Shaping an antibody against ribosomal protein bS18

Our target is bS18, a protein of the small ribosomal subunit, from the Patescibacteria group. The site spans two helical stretches and the loops beside them, including the C-terminal tail. Our binder is an antibody Fv. Every structure and binding outcome here is computed rather than measured.

Here is the target: MQKPKRTGRTTTRAPKADKNLTFSYKRSGELRHFITEQGSILPRIKTGLSQKQQRRLAVAVKRARHLALLPFTQTV

And here is the starting design: VH: QVQLQESGPELVKPGASVKISCKASGYTFTDHSMSWVKQSNGKSLEWIGIINPKSGGANYNQKFKGKATLTVDQASSTAYMQLNSLTSEDSAVYYCVRIDSTTDDFDYWGQGTTLTVSS VL: DIVLTQSPSSIYASLGERVTLTCKASQDVSKYLNWFQQKPGKSPKTLIYRTNRLQDGVPSRFSGGGSGQDYSLTISSLEFEDIGIYYCLQNFQAPYTFGGGTRLEIK

H: and L: mark the antibody's heavy and light chains, each numbered sequentially, and target residues have no prefix. At the start, the heavy chain covers the stretch from Arg65 to Thr73, while H:Asp104, L:Tyr32 and L:Phe92 meet the helix bearing Gly29 and Arg32. Each mutant is built on, and compared with, the best design so far, which I call the reference.

We begin with arginine in place of L:Tyr96, in CDR-L3. What this does to predicted binding is reduce it sharply. The tyrosine only grazes Leu69, whereas the arginine puts a positive charge near Arg32. Repulsion probably unsettles the interface, and heavy-chain contacts with His66, Phe72 and Thr73 are lost.

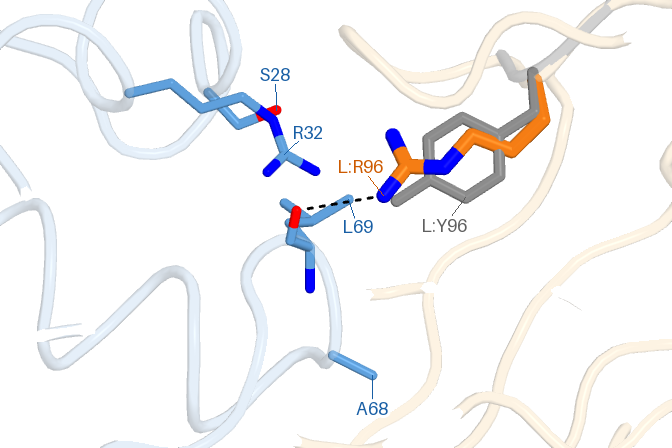
Arginine (orange) in place of L:Tyr96 (gray), with the target's Ser28, Arg32, Ala68 and Leu69 in blue. Throughout, dashed lines are the polar contacts of just the one model drawn; the text follows the consensus of the predictions, so the two can differ.

The mutant with histidine in place of H:Gly57, in CDR-H2, is expected to bind far less avidly than the reference. The glycine just brushes His66 and Leu67, and with histidine there the antibody has no reliable placement. The loop may have no room for a ring.

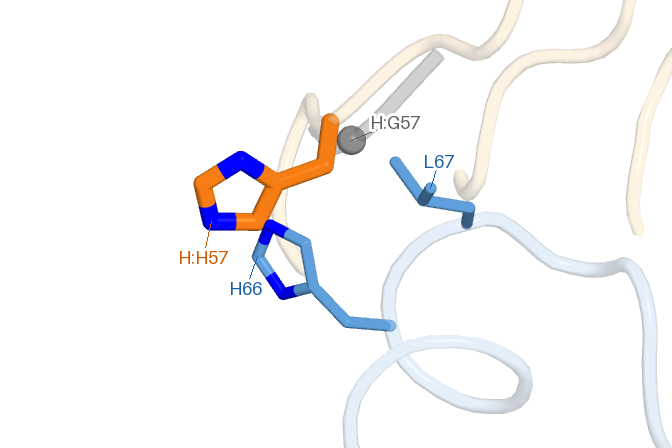
Histidine in place of H:Gly57, with His66 and Leu67.

Now take leucine in place of H:Asp31, valine in place of H:Ile50, serine in place of H:Asn52 and alanine in place of L:Ser30. With these built in, the target is predicted to find the antibody a looser partner. Valine still rests on Ala68 and alanine still skims His33, but leucine loses the hold on Thr73. Serine gives up asparagine's hydrogen bonds to the Arg65 and His66 backbone, and the antibody shifts. Serine may be too short, though we cannot single it out.

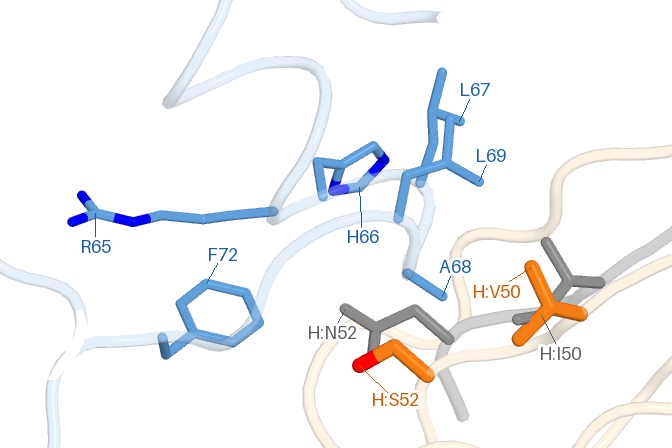
Serine in place of H:Asn52 and valine in place of H:Ile50, with Arg65, His66, Ala68 and Phe72.

Valine in place of H:Gly57 makes computed binding much weaker. Glycine's light touch on His66 and Leu67 gives way to a complex that cannot be modelled with confidence. Since histidine fares the same, I infer that this position needs glycine's small size or its backbone freedom.

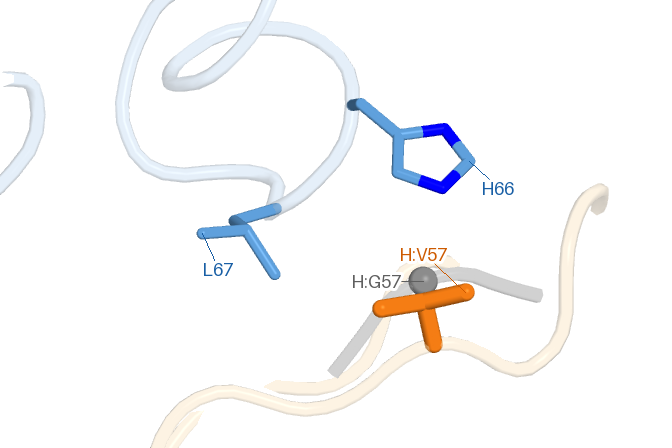
Valine in place of H:Gly57, with His66 and Leu67.

What tryptophan in place of H:Ile51, also in CDR-H2, does to modelled binding is cut it severely. The isoleucine hardly reaches Ala68, and the mutant has no dependable position, so contacts don't explain the loss. This residue usually faces into the antibody's fold, where a bulky ring could distort the loop.

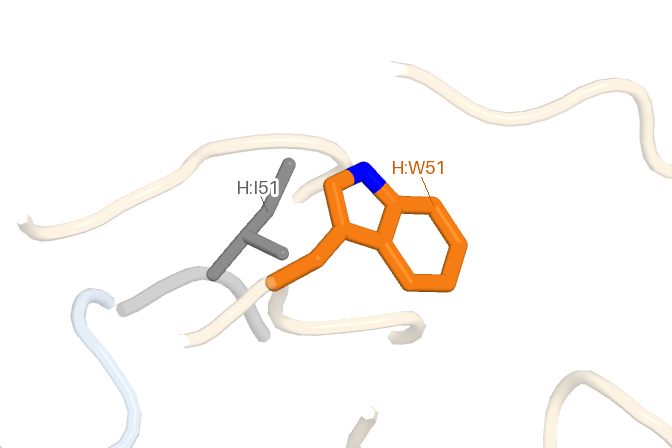
Tryptophan in place of H:Ile51.

Next come asparagine in place of H:Ser33, proline in place of H:Ile50, and tryptophan in place of both L:Tyr32 and L:Phe92. This mutant is predicted to bind less avidly than the reference. Asparagine trades Phe72 for Ala68 and the Leu70 backbone, and proline stays on Ala68. The tryptophans keep the old contacts, with L:Trp92 adding Glu30 and His33. Elsewhere, H:Asn52 lets go of His66 and H:Asp31 loses its hydrogen bond to Thr73, which may outweigh the gains.

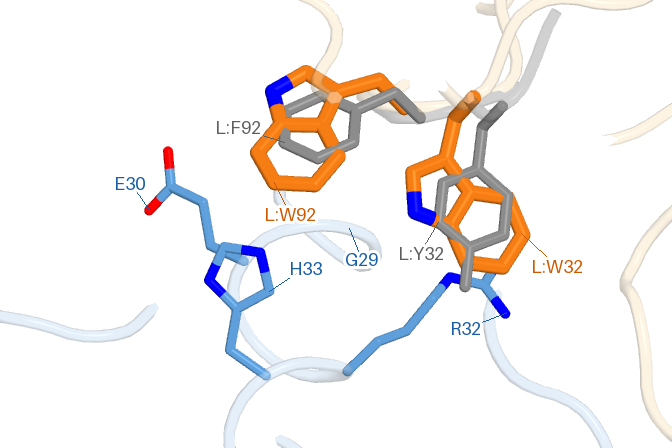
Tryptophans in place of L:Phe92 and L:Tyr32, with Gly29, Glu30, Arg32 and His33.

If we put aspartate in place of L:Tyr32, in CDR-L1, the target is expected to find a much looser partner. Tyrosine lies against Arg32, and although an acid might pair with that arginine, no convincing complex emerges. Arg32 seems to prefer a broad aromatic face here.

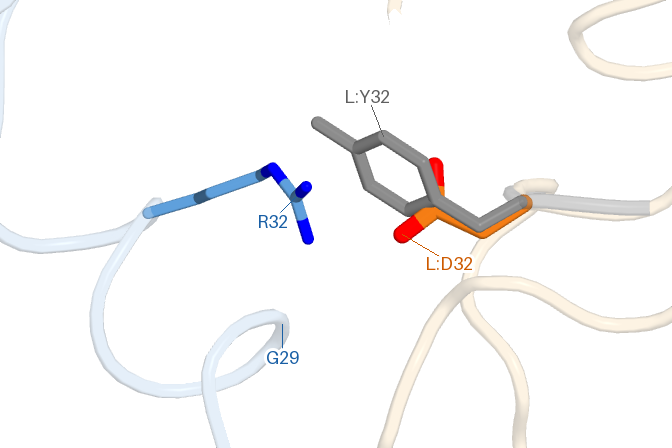
Aspartate in place of L:Tyr32, with Gly29 and Arg32.

Consider glutamate in place of H:Asp31, tryptophan in place of H:Ser55, isoleucine in place of H:Ala58 and leucine in place of H:Ser101. Together they make predicted binding far weaker. In the reference, H:Ser55 hydrogen bonds to His66, H:Asp31 and H:Ser101 do so to Thr73, and H:Ala58 grazes Leu67. The mutant's placement is uncertain. Replacing small hydrogen-bonding serines with bulky groups is a plausible cause, but no substitution is isolated.

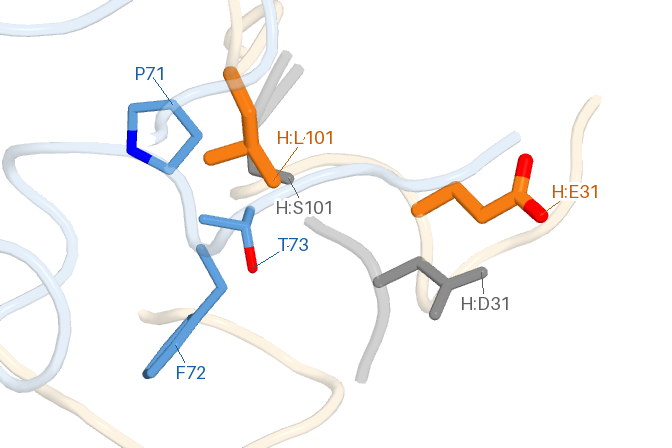
Leucine in place of H:Ser101 and glutamate in place of H:Asp31, with Pro71, Phe72 and Thr73.

What leucine in place of L:Phe92, in CDR-L3, does to computed binding is lower it greatly. Phenylalanine covers Gly29 while their backbones share a hydrogen bond, and leucine yields no trustworthy arrangement. Glycine leaves the helix surface exposed, and a flat ring probably fits it better than a branched chain.

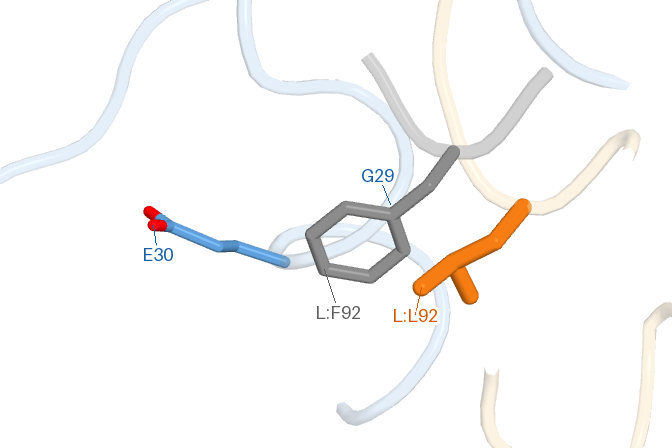
Leucine in place of L:Phe92, with Gly29 and Glu30.

Another mutant has lysine in place of H:Ile50, threonine in place of H:Ser101, glycine in place of L:Ser30 and valine in place of L:Tyr96. By prediction, it should bind far less avidly. The original heavy-chain pair touches Ala68, Phe72 and Thr73, while the light-chain pair makes little contact. The new contacts cannot be read reliably, though a charged lysine beside nonpolar Ala68 is one suspect.

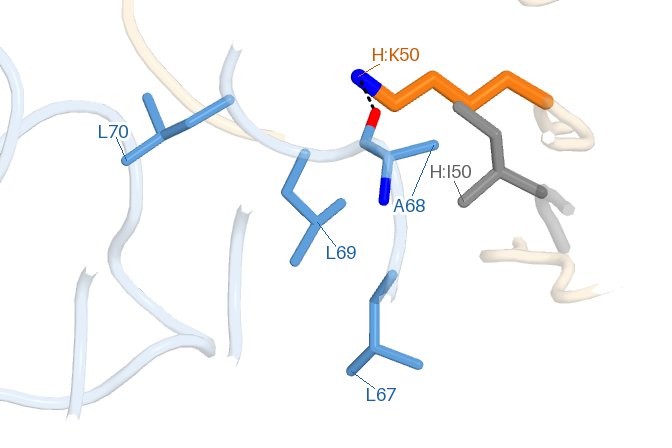
Lysine in place of H:Ile50, with Leu67, Ala68, Leu69 and Leu70.

With tyrosine in place of L:Ala94, in CDR-L3, the target is predicted to meet a far looser partner. Alanine sits just within reach of Lys26 and Leu69, and tyrosine leaves the docking unresolved, perhaps through crowding. A faint contact need not mean spare room.

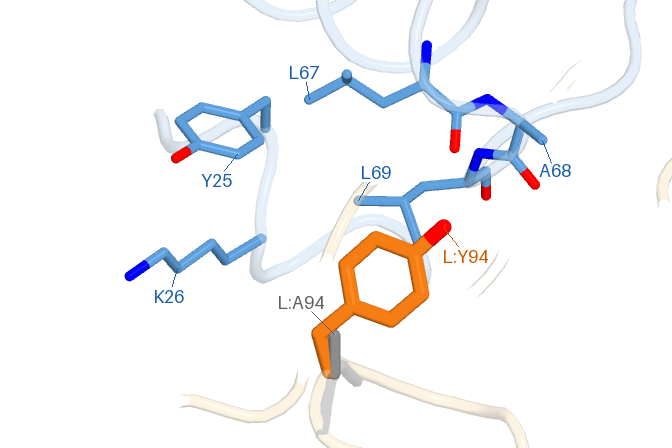
Tyrosine in place of L:Ala94, with Tyr25, Lys26 and Leu67 to Leu69.

Now combine histidine in place of H:Asn59, asparagine in place of H:Ser101, serine in place of H:Thr102 and aspartate in place of L:Gln93. These make modelled binding stronger, and all four carry forward into a new reference. Histidine keeps Leu69 and adds Leu67. In CDR-H3, where H:Ser101 touches Phe72 and bonds to Thr73, asparagine lies along Pro71 to Thr73 and hydrogen bonds to the backbone of Phe72 and Thr73. An amide suits such exposed backbone because it both donates and accepts hydrogen bonds.

The aspartate turns glutamine's marginal contact into packing against Arg27 and hydrogen bonds to the Ser28 and Gly29 backbone. Acids often suit the start of a helix, although this one sits near the like charge of Glu30. Meanwhile H:Ser102 loses threonine's contact with Thr73, and H:Asp31 its hydrogen bond there. The credit belongs to the set.

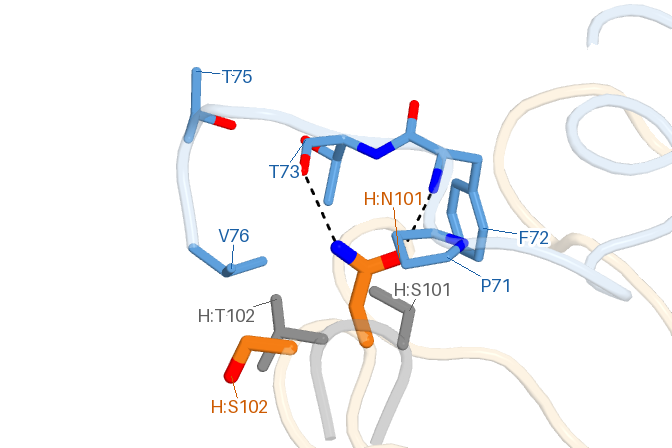
Asparagine in place of H:Ser101 and serine in place of H:Thr102, with Pro71, Phe72, Thr73 and Thr75.

What aspartate in place of H:Ser55, in CDR-H2, does to expected binding is reduce it steeply. Serine hydrogen bonds to both the backbone and side chain of His66 in this reference, and the mutant finds no clear position. Aspartate is larger and cannot donate as a hydroxyl does, which may explain the loss.

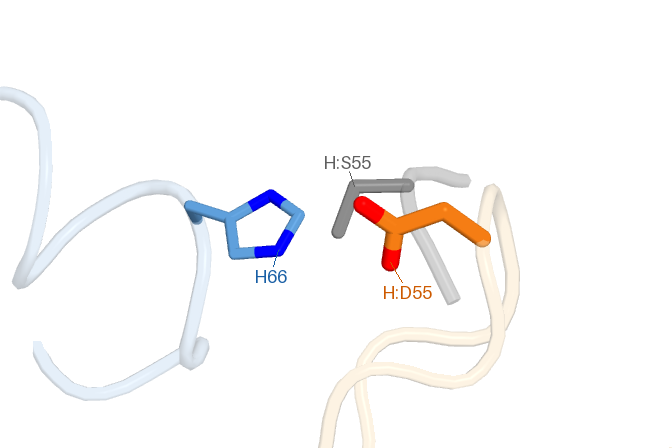
Aspartate in place of H:Ser55, with His66.

The mutant with tryptophan in place of H:Asp104, in CDR-H3, is predicted to bind more avidly, and becomes the reference. The salt bridge to Arg32 disappears, but the indole lies against Arg32, Leu69, Leu70 and Pro71, and L:Tyr32 gains a hydrogen bond to Arg32. Covering this largely nonpolar patch appears to be worth more than the charge pair.

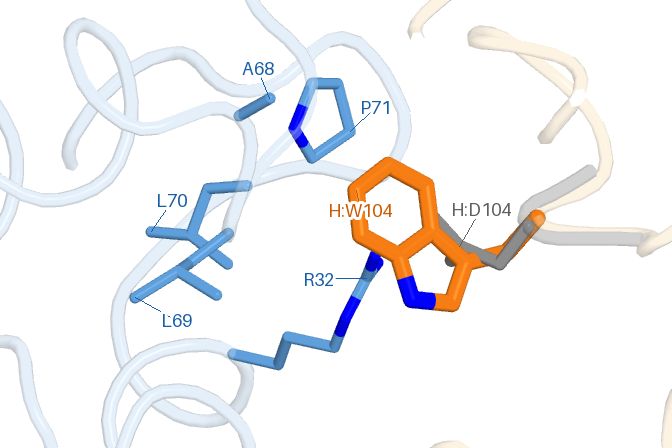
Tryptophan in place of H:Asp104, with Arg32 and Ala68 to Pro71.

Take tyrosine in place of H:His32, asparagine in place of H:His59, serine in place of L:Asn52 and leucine in place of L:Phe92. With these, the target is expected to find a much looser partner. H:Tyr32 only brushes Phe72, as histidine does, and neither residue at L:52 makes steady contact. H:Asn59 drops Leu67, and L:Leu92 stays on Gly29 without the backbone hydrogen bond. Some heavy-chain packing on His66 and Phe72 also goes. Leucine is a likely contributor, given its earlier result alone, but the others may share the blame.

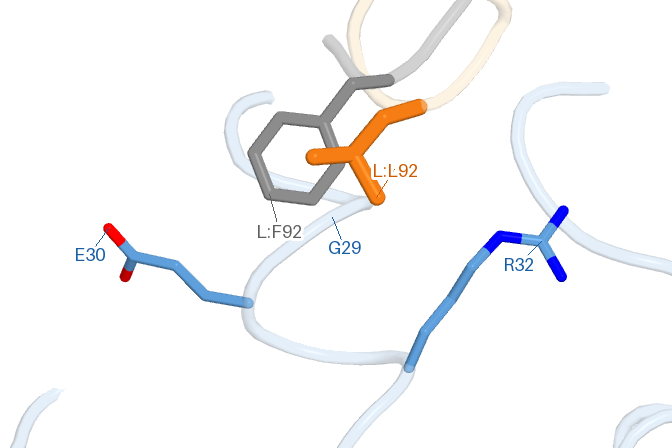
Leucine in place of L:Phe92, with Gly29, Glu30 and Arg32.

The best design overall therefore carries H:His59, H:Asn101, H:Ser102, H:Trp104 and L:Asp93. It is predicted to bind better than the start, with moderate confidence in its interface.

Here is its sequence: VH: QVQLQESGPELVKPGASVKISCKASGYTFTDHSMSWVKQSNGKSLEWIGIINPKSGGAHYNQKFKGKATLTVDQASSTAYMQLNSLTSEDSAVYYCVRIDNSTWDFDYWGQGTTLTVSS VL: DIVLTQSPSSIYASLGERVTLTCKASQDVSKYLNWFQQKPGKSPKTLIYRTNRLQDGVPSRFSGGGSGQDYSLTISSLEFEDIGIYYCLQNFDAPYTFGGGTRLEIK

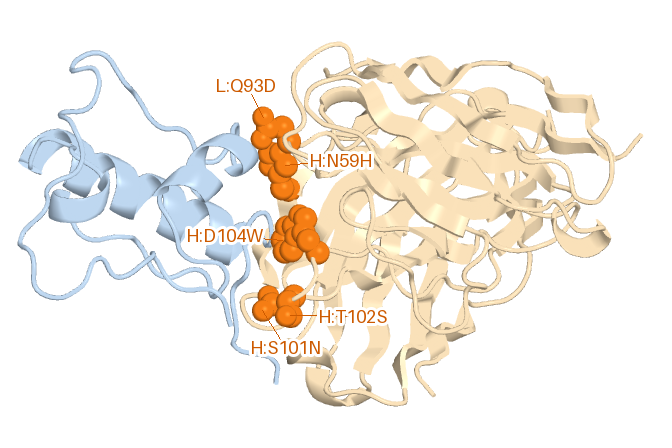
The whole final complex, with the target pale blue, the antibody pale orange and the substituted side chains as orange spheres.

So what does this target want? The predictions favor aromatic side chains around its Gly29 to Arg32 helix: L:Phe92 over Gly29, L:Tyr32 against Arg32, and H:Trp104 bridging from Arg32 to the Leu69 to Pro71 patch. They favor compact polar groups that reach its backbone, with H:Asn52 and H:Ser55 around His66 and, as part of a set, H:Asn101 on the tail and L:Asp93 at the helix start. H:Ile50 and H:His59 supply packing across Leu67 to Leu69.

They disfavor a positive charge at L:96 near Arg32, an acid at H:55, and loss of the rings at L:32 or L:92. They also argue against added bulk at H:Ile51, H:Gly57 and L:Ala94, however little those residues touch the target.